# Redesigning an antibody against ribosomal protein uL24

The target was the bacterial large ribosomal subunit protein uL24: MKIKKGDNVIVIAGKDRGKTGKVEKVFTKTDMVLVEGVNVITKHQKNRRSGSQGQVVKKAAPVHVSNVALSEGGKPVRVGYKQEGEKKARVSRKSGKTI

The starting antibody Fv, with its heavy chain (HC) and light chain (LC) each numbered sequentially, was: VH: QVQLQQPGAELVKPGASVKLSCKASGYTFTESLMHWVKQRPGRGLEWIGRILPEVGKTKYNEKFKSKATLTVDKPSSTAYMQLSSLTSEDSAVYYCARVSIGPQGSFDYWGQGTTVTVSS VL: QAVVTQESALTTSPGETVTLTCRSSTGAVTESNYANWVQEKPDHLFTGLIGGTSNREPGVPARFSGSLIGNKAALTITGAQTEDEAIYFCALQYGADEVFGGGTKLTVL

In silico complex, binder last:
């Protein structure tokens, strides 16, 4: 089952396990995803202009897809498919709703 | 009452495969991870891998990736581990253990283990 | 792969405080390693004590506590009892992987 941008996921292992969030980006070459509110790190960004101070920025870092599952209602959910015209739509096997 | 029930013993021949079972009861099977752990005589625990029963997603210890296959049967709330190409190195006690998904999750409930003996 | 190291054996007496440690070969143990402590009593009787470094499972006596001390995870038994004689394993999580320590045999004399 493939995680896509916009999916709601729950973290099942590693840092932040139990947290849920939307997938903001998928990195298919490394099997990583960015998930809103998950694996947030603090970065110090330098400012190259004279007289300016650097900033502290909170930024999500990628997590491996093996550490997440699709989520519905804060719980892991399996994906199904149903026919919508000539195409198939992803649905929750729990609720039947489109994902 | 959470329970993980495993058969007590399996006697198998070298080169064969065995499929070990772990029947869960007393909780919602699909809402926790199931882990498998190897204990060889004298001490020590080796983590084999885990499965998320709702979706069948697995993660294996690299050492066991070609040895073990984890599956579940959701209707019977049963987790399985198949061990292939058995050798004497595979003689051990094998446990299933539950881990809740949340950040407080621990290996809270364990089966009593299945003793696998590989002998000719 | 990471190696998790525990004392092989410790001896204490009833009423004493004893601390078991859990060290990672990769560096300091942090909250992100989700340290777990498990008790093994005779006949393969395993019971989870602590998850997520310090979270005591329901029904586990209050004398058991988990923490980070220095660069290690620690299980402290405050006021040890004779029934606490057992083997104690820690497990540390590294990403999606779990690694168990070798176990500490605790003797209560």
């Amino acid at each position: 089952m493939k995680i896509k941008k916009g999916d709601n996921v729950i973290v099942i292992a590693g840092k932040d396990r139990g947290k849920t969030g939307k997938v903001e980006k998928v990195f298919t070459k490394t099997d990583m995803v960015l998930v809103e509110g998950v694996n947030v790190i603090t970065k110090h960004q330098k400012n190259r202009r004279s007289g300016s101070q650097g900033q502290v920025v909170k930024k999500a870092a990628p997590v491996h897809v093996s550490n997440v599952a699709l989520s519905e209602g804060g719980k892991p959910v399996r994906v199904g498919y149903k026919q919508e015209g000539e195409k198939k739509a992803r649905v929750s096997r729990k609720s039947g709703k489109t994902i | 009452q959470v329970q993980l029930q495993q058969p007590g013993a399996e006697l198998v021949k070298p080169g064969a495969s065995v499929k070990l079972s772990c029947k869960a009861s007393g909780y919602t099977f699909t809402e926790s991870l199931m882990h498998w752990v190897k204990q060889r005589p004298g001490r020590g625990l080796e983590w084999i891998g885990r499965i998320l029963p709702e979706v069948g997603k697995t993660k294996y210890n690299e050492k066991f990736k070609s040895k073990a296959t984890l599956t579940v049967d959701k209707p019977s709330s049963t987790a399985y581990m198949q061990l292939s190409s058995l050798t004497s190195e595979d003689s051990a006690v094998y446990y299933c253990a539950r881990v809740s998904i949340g950040p407080q999750g621990s290996f809270d409930y364990w089966g009593q283990g299945t003793t696998v003996t590989v002998s000719s | 792969q990471a190696v998790v190291t525990q004392e092989s054996a410790l001896t204490t007496s009833p009423g004493e405080t004893v601390t078991l440690t859990c060290r990672s070969s990769t560096g300091a143990v942090t909250e992100s390693n989700y340290a777990n402590w498990v008790q093994e009593k005779p006949d393969h009787l395993f019971t989870g004590l602590i998850g997520g470094t310090s979270n005591r499972e329901p029904g586990v006596p209050a004398r058991f506590s988990g923490s980070l001390i220095g660069n290690k995870a620690a299980l402290t038994i405050t006021g040890a009892q004779t029934e606490d004689e057992a083997i104690y394993f820690c497990a540390l999580q590294y990403g999606a992987d779990e690694v168990f320590g070798g176990g500490t045999k605790l003797t209560v004399l």

All structures and effects on binding described here were computed, not measured in an experiment.

## Round 1: LC Ala96 to His

The first change was LC Ala96 to His, in CDR-L3. The starting antibody could not be placed reliably on the target, so the alanine's contacts were unknown. Predicted affinity decreased. The variant's placement was also uncertain, leaving no structural explanation, and the starting design remained the parent.

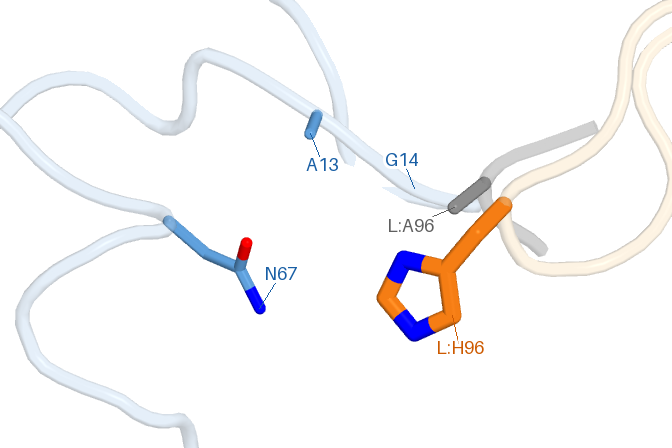
LC Ala96 (gray) to His (orange) near target Ala13, Gly14 and Asn67 (blue), with the old antibody laid onto the new pose. These views use one predicted model apiece and draw its polar contacts as dashes; a bond that most other predictions lack is treated as absent in the text.

## Round 2: HC Pro103 to Gly

In CDR-H3, HC Pro103, whose contacts were likewise unknown, became Gly. The predicted gain was large, and this design became the parent. The antibody now had a defined position, with the backbone of HC Gly103 hydrogen-bonded to target Arg17. Proline restricts backbone geometry, so glycine's flexibility may have let the loop fit around the arginine.

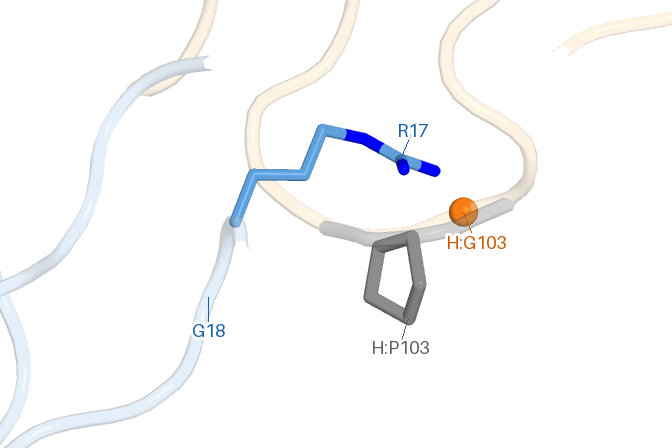
HC Pro103 to Gly, with target Arg17 and Gly18.

## Round 3: HC Leu33 to Phe

HC Leu33 in CDR-H1 rested against target Ile12 and was changed to Phe. By the model, the variant was far less likely to bind, and leucine stayed. No reliable placement remained. Both side chains are hydrophobic, so the trouble may have been fitting a larger, rigid ring beside Ile12.

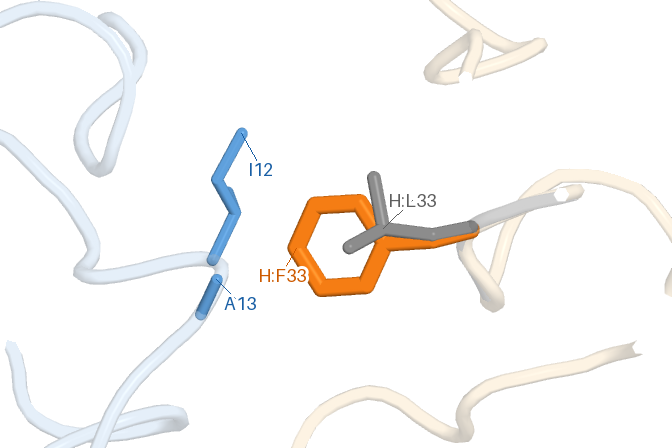
HC Leu33 to Phe, laid onto the parent's pose, with target Ile12 and Ala13.

## Round 4: HC Val55 to Ile

HC Val55 to Ile added one carbon to a CDR-H2 residue that only grazed target Val77 and Arg78. Predicted affinity increased, and the change was kept.

The isoleucine packed against target Pro76, Val77 and Arg78, probably filling space that valine could not reach. Elsewhere, HC Lys59 gained contact with target Ser66, while HC Glu31 stopped packing against target Lys75.

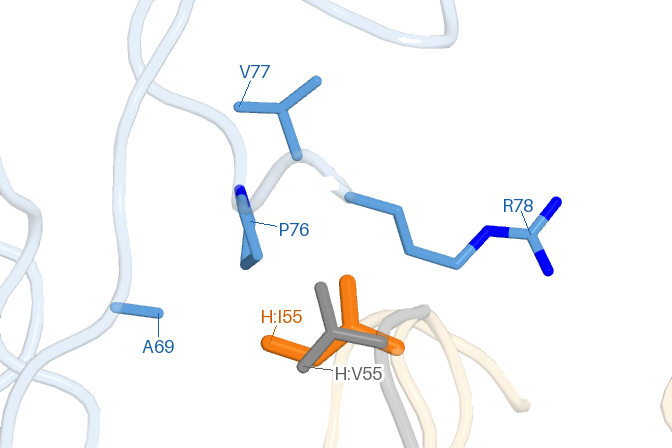
HC Val55 to Ile, beside target Ala69, Pro76, Val77 and Arg78.

## Round 5: LC Gln93 to Leu

LC Gln93 in CDR-L3, which brushed target Ala13, Gly14 and Asn67, became Leu. The modelled interaction got stronger, making this the new parent. Leucine kept only a faint contact with Gly14, so the contacts do not explain the gain. Perhaps it helped to remove a polar amide that had no good partner.

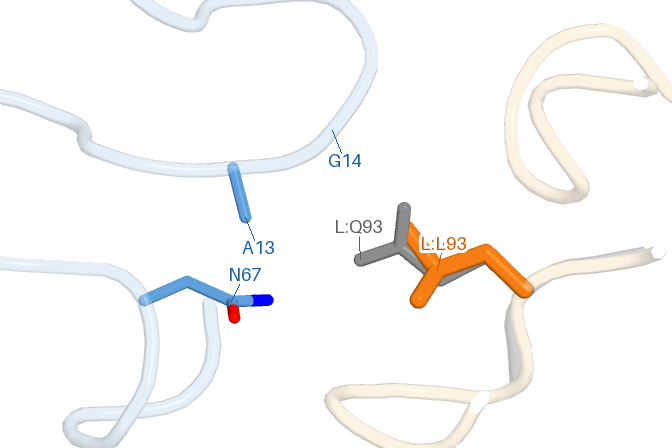
LC Gln93 to Leu, with target Ala13, Gly14 and Asn67.

## Round 6: HC Gly56 to Asp

HC Gly56 to Asp put a negative charge at a CDR-H2 position in light contact with target Arg78. Predicted affinity was essentially unchanged, and the parent kept glycine.

The aspartate did form a salt bridge with Arg78, and HC Lys57 gained packing against target Ile12. The cost of stripping water from the charges may have cancelled their attraction.

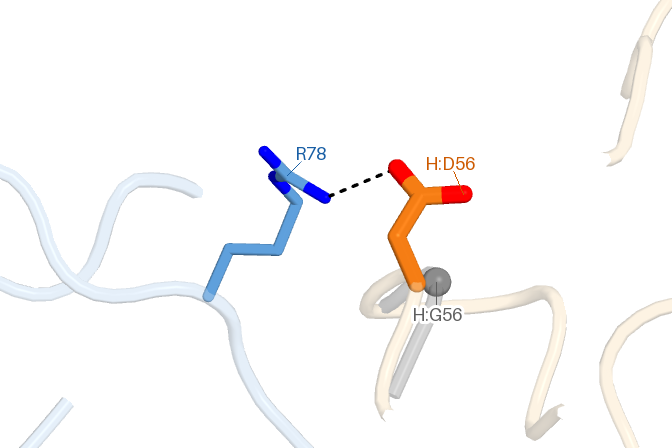
HC Gly56 to Asp, next to target Arg78.

## Round 7: HC Ile101 to Glu

HC Ile101 in CDR-H3 lay against target Ile12, and its backbone hydrogen-bonded to target Arg17. Changing it to Glu brought a large predicted loss, so isoleucine stayed.

Despite their opposite charges, the glutamate hardly reached Arg17. HC Gly103 and LC Tyr34 also lost their hydrogen bonds to that arginine, and HC Leu33 slid from target Ile12 to Ala13. The isoleucine's hydrophobic contact probably held the surrounding network in place.

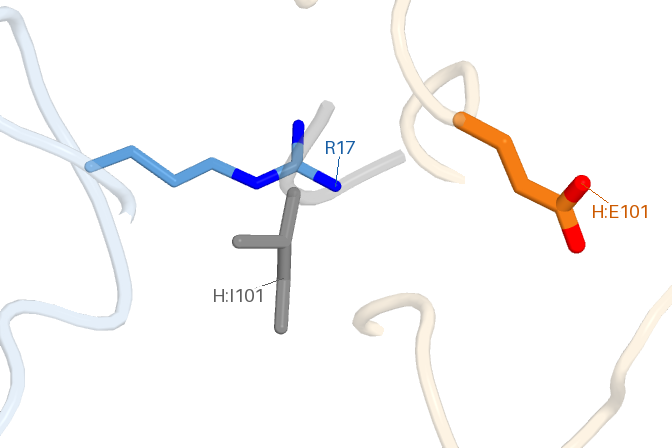
HC Ile101 to Glu near target Arg17, with the parent laid onto the new pose.

## Round 8: HC Ser32 to Tyr

HC Ser32 in CDR-H1 had no lasting contact with the target and was changed to Tyr. The modelled interaction held about level, and the change was dropped.

Tyrosine found no steady partner either. A backbone-to-backbone hydrogen bond appeared between HC Ile101 and target Gly18, while a salt bridge between HC Glu31 and target Lys75 disappeared, possibly an even trade.

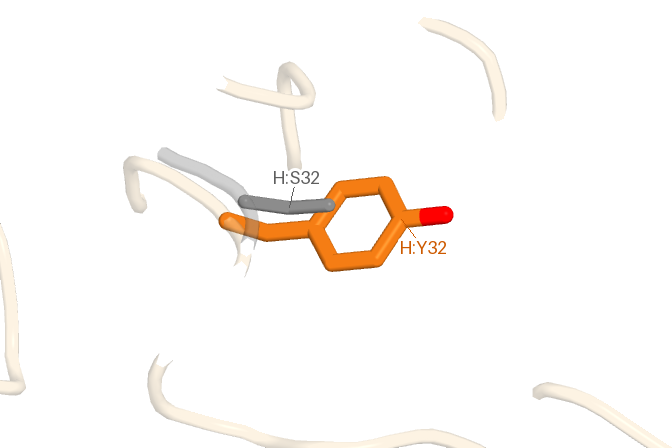
HC Ser32 to Tyr, with no target residue close enough to draw.

## Round 9: LC Tyr94 to His

LC Tyr94 to His altered a CDR-L3 residue that did not consistently touch the target. The variant was about as likely to bind, by the model, and the parent stood.

Histidine made no consistent contact, suggesting that this side chain mattered little to the interface. LC Ala96 gained packing against target His64, and the salt bridge from HC Glu31 to target Lys75 was lost.

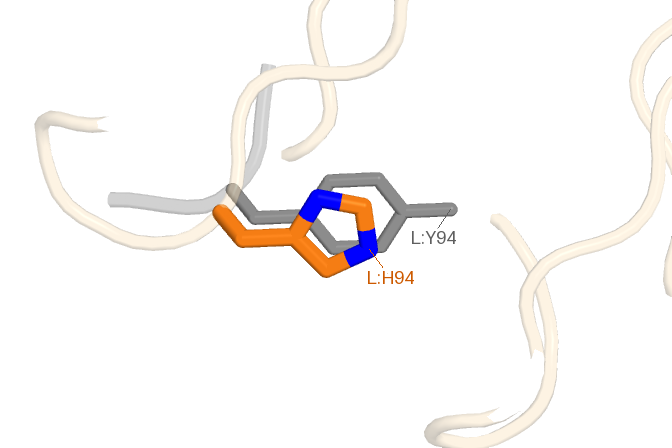
LC Tyr94 to His, with no target residue within drawing range.

## Round 10: LC Glu31 to Trp

In CDR-L1, LC Glu31 skimmed target Lys15 and was replaced with Trp. Predicted affinity decreased sharply, and glutamate was retained. Tryptophan touched Lys15 just as lightly, so the contacts leave the drop unexplained. Losing a negative charge near the lysine, or adding so much bulk, could have contributed.

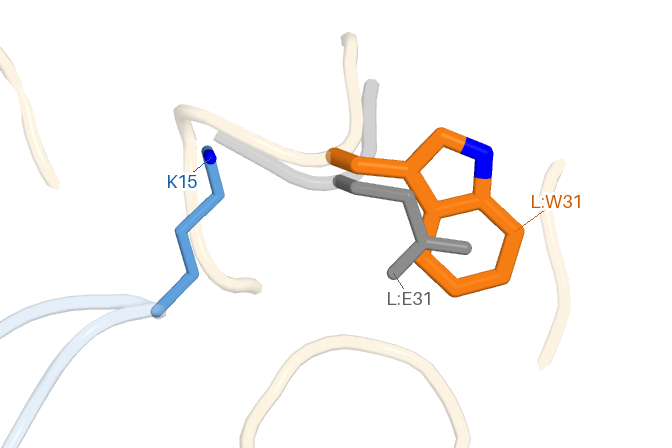
LC Glu31 to Trp, beside target Lys15.

## Round 11: LC Tyr34 to Leu

LC Tyr34 in CDR-L1 packed against target Gly14, Lys15 and Arg17, and hydrogen-bonded to Arg17. With Leu in its place, the modelled interaction got weaker, and the change was discarded. Leucine still met Gly14 and Lys15 but lost Arg17. Having no polar group, it could offer no replacement hydrogen bond, a likely reason for the loss.

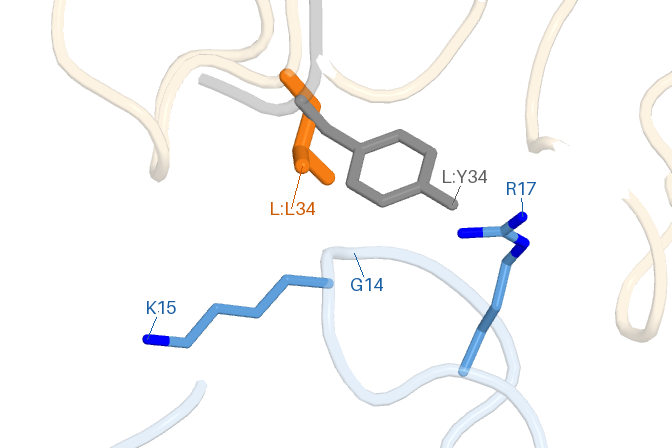
LC Tyr34 to Leu, with target Gly14, Lys15 and Arg17.

## Round 12: LC Tyr34 to Lys

The same LC Tyr34, lying across target Gly14, Lys15 and Arg17, next became Lys. A large predicted loss followed, leaving the parent as it was. The antibody could no longer be placed with confidence. A positive charge beside target Lys15 and Arg17 was plausibly repelled.

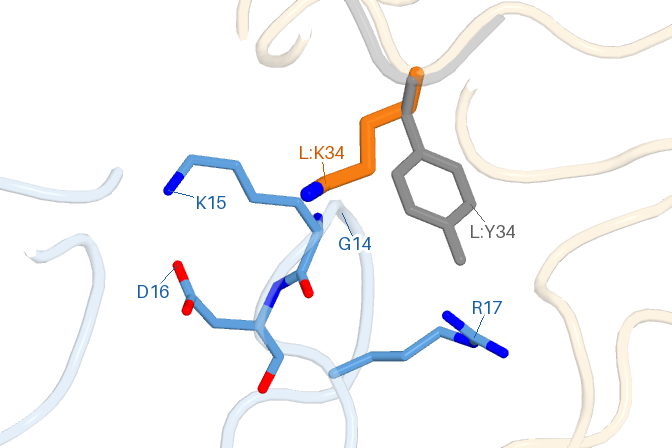
LC Tyr34 to Lys, laid onto the parent's pose, with target Gly14, Lys15, Asp16 and Arg17.

## Round 13: HC Gln104 to Tyr

HC Gln104 in CDR-H3, in marginal contact with target Arg17, was changed to Tyr. The model made this variant less likely to bind, so glutamine stayed. The tyrosine's backbone hydrogen-bonded to Arg17, which does not account for the loss. Such a bond needs no aromatic ring, and the added bulk may have suited the loop poorly.

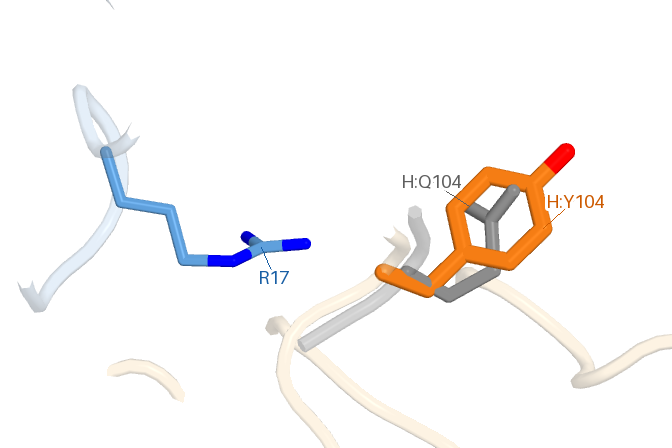
HC Gln104 to Tyr, near target Arg17.

## Round 14: LC Tyr34 to Asn

LC Tyr34 to Asn put a small amide in place of the ring that contacted target Gly14, Lys15 and Arg17. Predicted affinity increased, and the variant became the parent.

Asparagine gave up Arg17 but packed against Gly14 and hydrogen-bonded to the backbone of Lys15. Together with the leucine and lysine results, this suggests that the site preferred an uncharged side chain able to form a hydrogen bond.

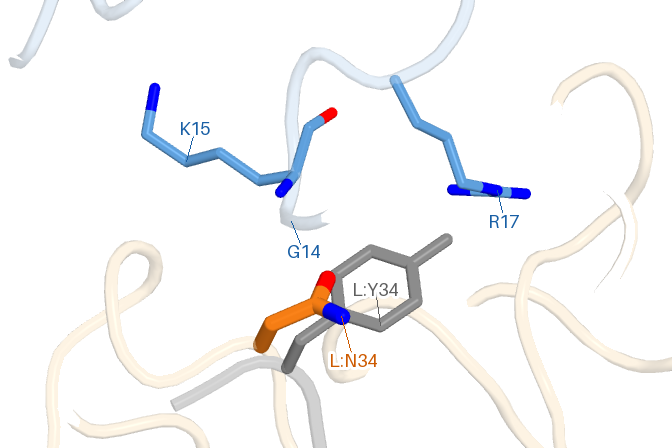
LC Tyr34 to Asn, with target Gly14, Lys15 and Arg17.

## Round 15: HC Val99 to Ile

HC Val99 in CDR-H3, which had no stable target contact, became Ile. There was no clear predicted gain or loss, and valine was kept. Isoleucine did not engage the target either, so its extra carbon probably had nothing to meet. The hydrogen bond from LC Asn34 to target Lys15 disappeared without evident cost, a hint that this bond was not asparagine's whole advantage.

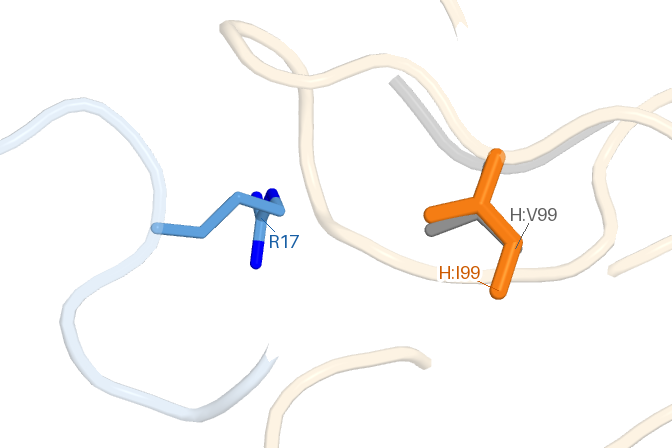
HC Val99 to Ile, shown with target Arg17.

## Round 16: HC Arg50 to Gln

HC Arg50 in CDR-H2 hydrogen-bonded to target Asn67 and the backbone of target Ser66. When it became Gln, the modelled interaction got much weaker, and arginine stayed.

Glutamine bonded to the backbone of target Ile12 instead, and the antibody shifted. HC Glu31 gained contact with target Lys75, and HC Glu54 with target Val77 and Arg78. However, HC Ile55 left target Pro76 and Val77, and HC Lys59 left target Ser66. Arginine's long reach probably helped fix the antibody's orientation.

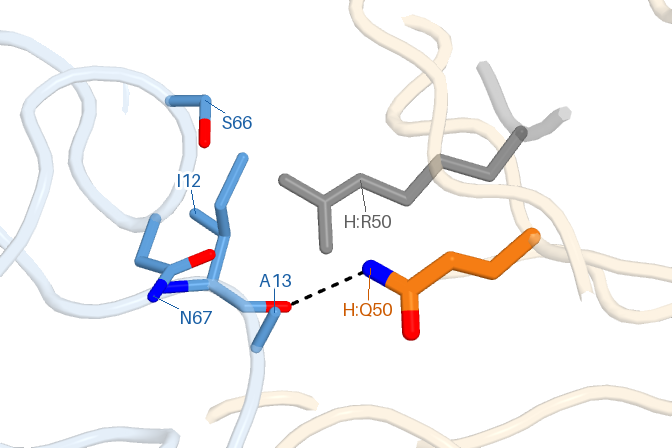
HC Arg50 to Gln, with target Ile12, Ala13, Ser66 and Asn67.

## The final design

The best design came from round 14 and carried HC Val55 to Ile, HC Pro103 to Gly, LC Tyr34 to Asn and LC Gln93 to Leu. By the model, it was far more likely to bind than the start, and its interface was confidently predicted.

Its sequence was: VH: QVQLQQPGAELVKPGASVKLSCKASGYTFTESLMHWVKQRPGRGLEWIGRILPEIGKTKYNEKFKSKATLTVDKPSSTAYMQLSSLTSEDSAVYYCARVSIGGQGSFDYWGQGTTVTVSS VL: QAVVTQESALTTSPGETVTLTCRSSTGAVTESNNANWVQEKPDHLFTGLIGGTSNREPGVPARFSGSLIGNKAALTITGAQTEDEAIYFCALLYGADEVFGGGTKLTVL

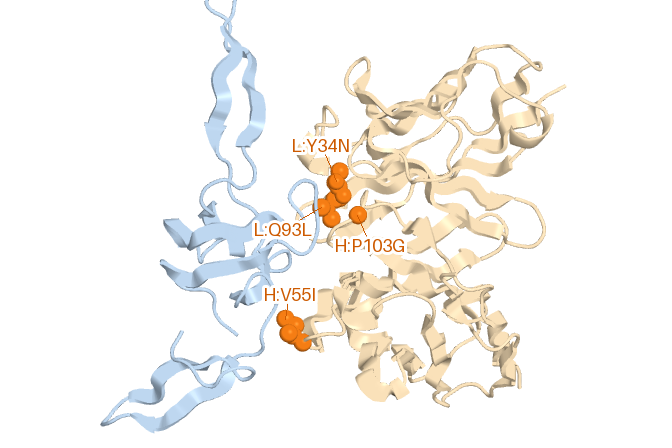
The final complex, with the target pale blue, the antibody pale orange and the side chains that differ from the start as orange spheres.

## What this target wants from a binder

The predictions favored hydrophobic side chains at two patches. HC Leu33, Leu52 and Ile101 gathered around target Ile12, while HC Ile55 covered target Pro76 through Arg78.

They also favored a CDR-H3 that offered its backbone to target Arg17, through HC Ser100, Ile101, Gly103 and Gln104, with glycine much preferred to proline at HC 103. Long, basic side chains served the target stretch from Val65 to Val68, where HC Arg50 and Lys57 made hydrogen bonds. LC 34 did best with a small, neutral amide facing target Gly14 and Lys15, and LC 93 with leucine.

The predictions disfavored aromatic replacements at HC 33, HC 104 and LC 31, an acid at HC 101, leucine or lysine at LC 34, and shortening HC Arg50 to glutamine. Changing side chains that had no steady target contact, or adding a salt bridge to target Arg78, brought no predicted gain.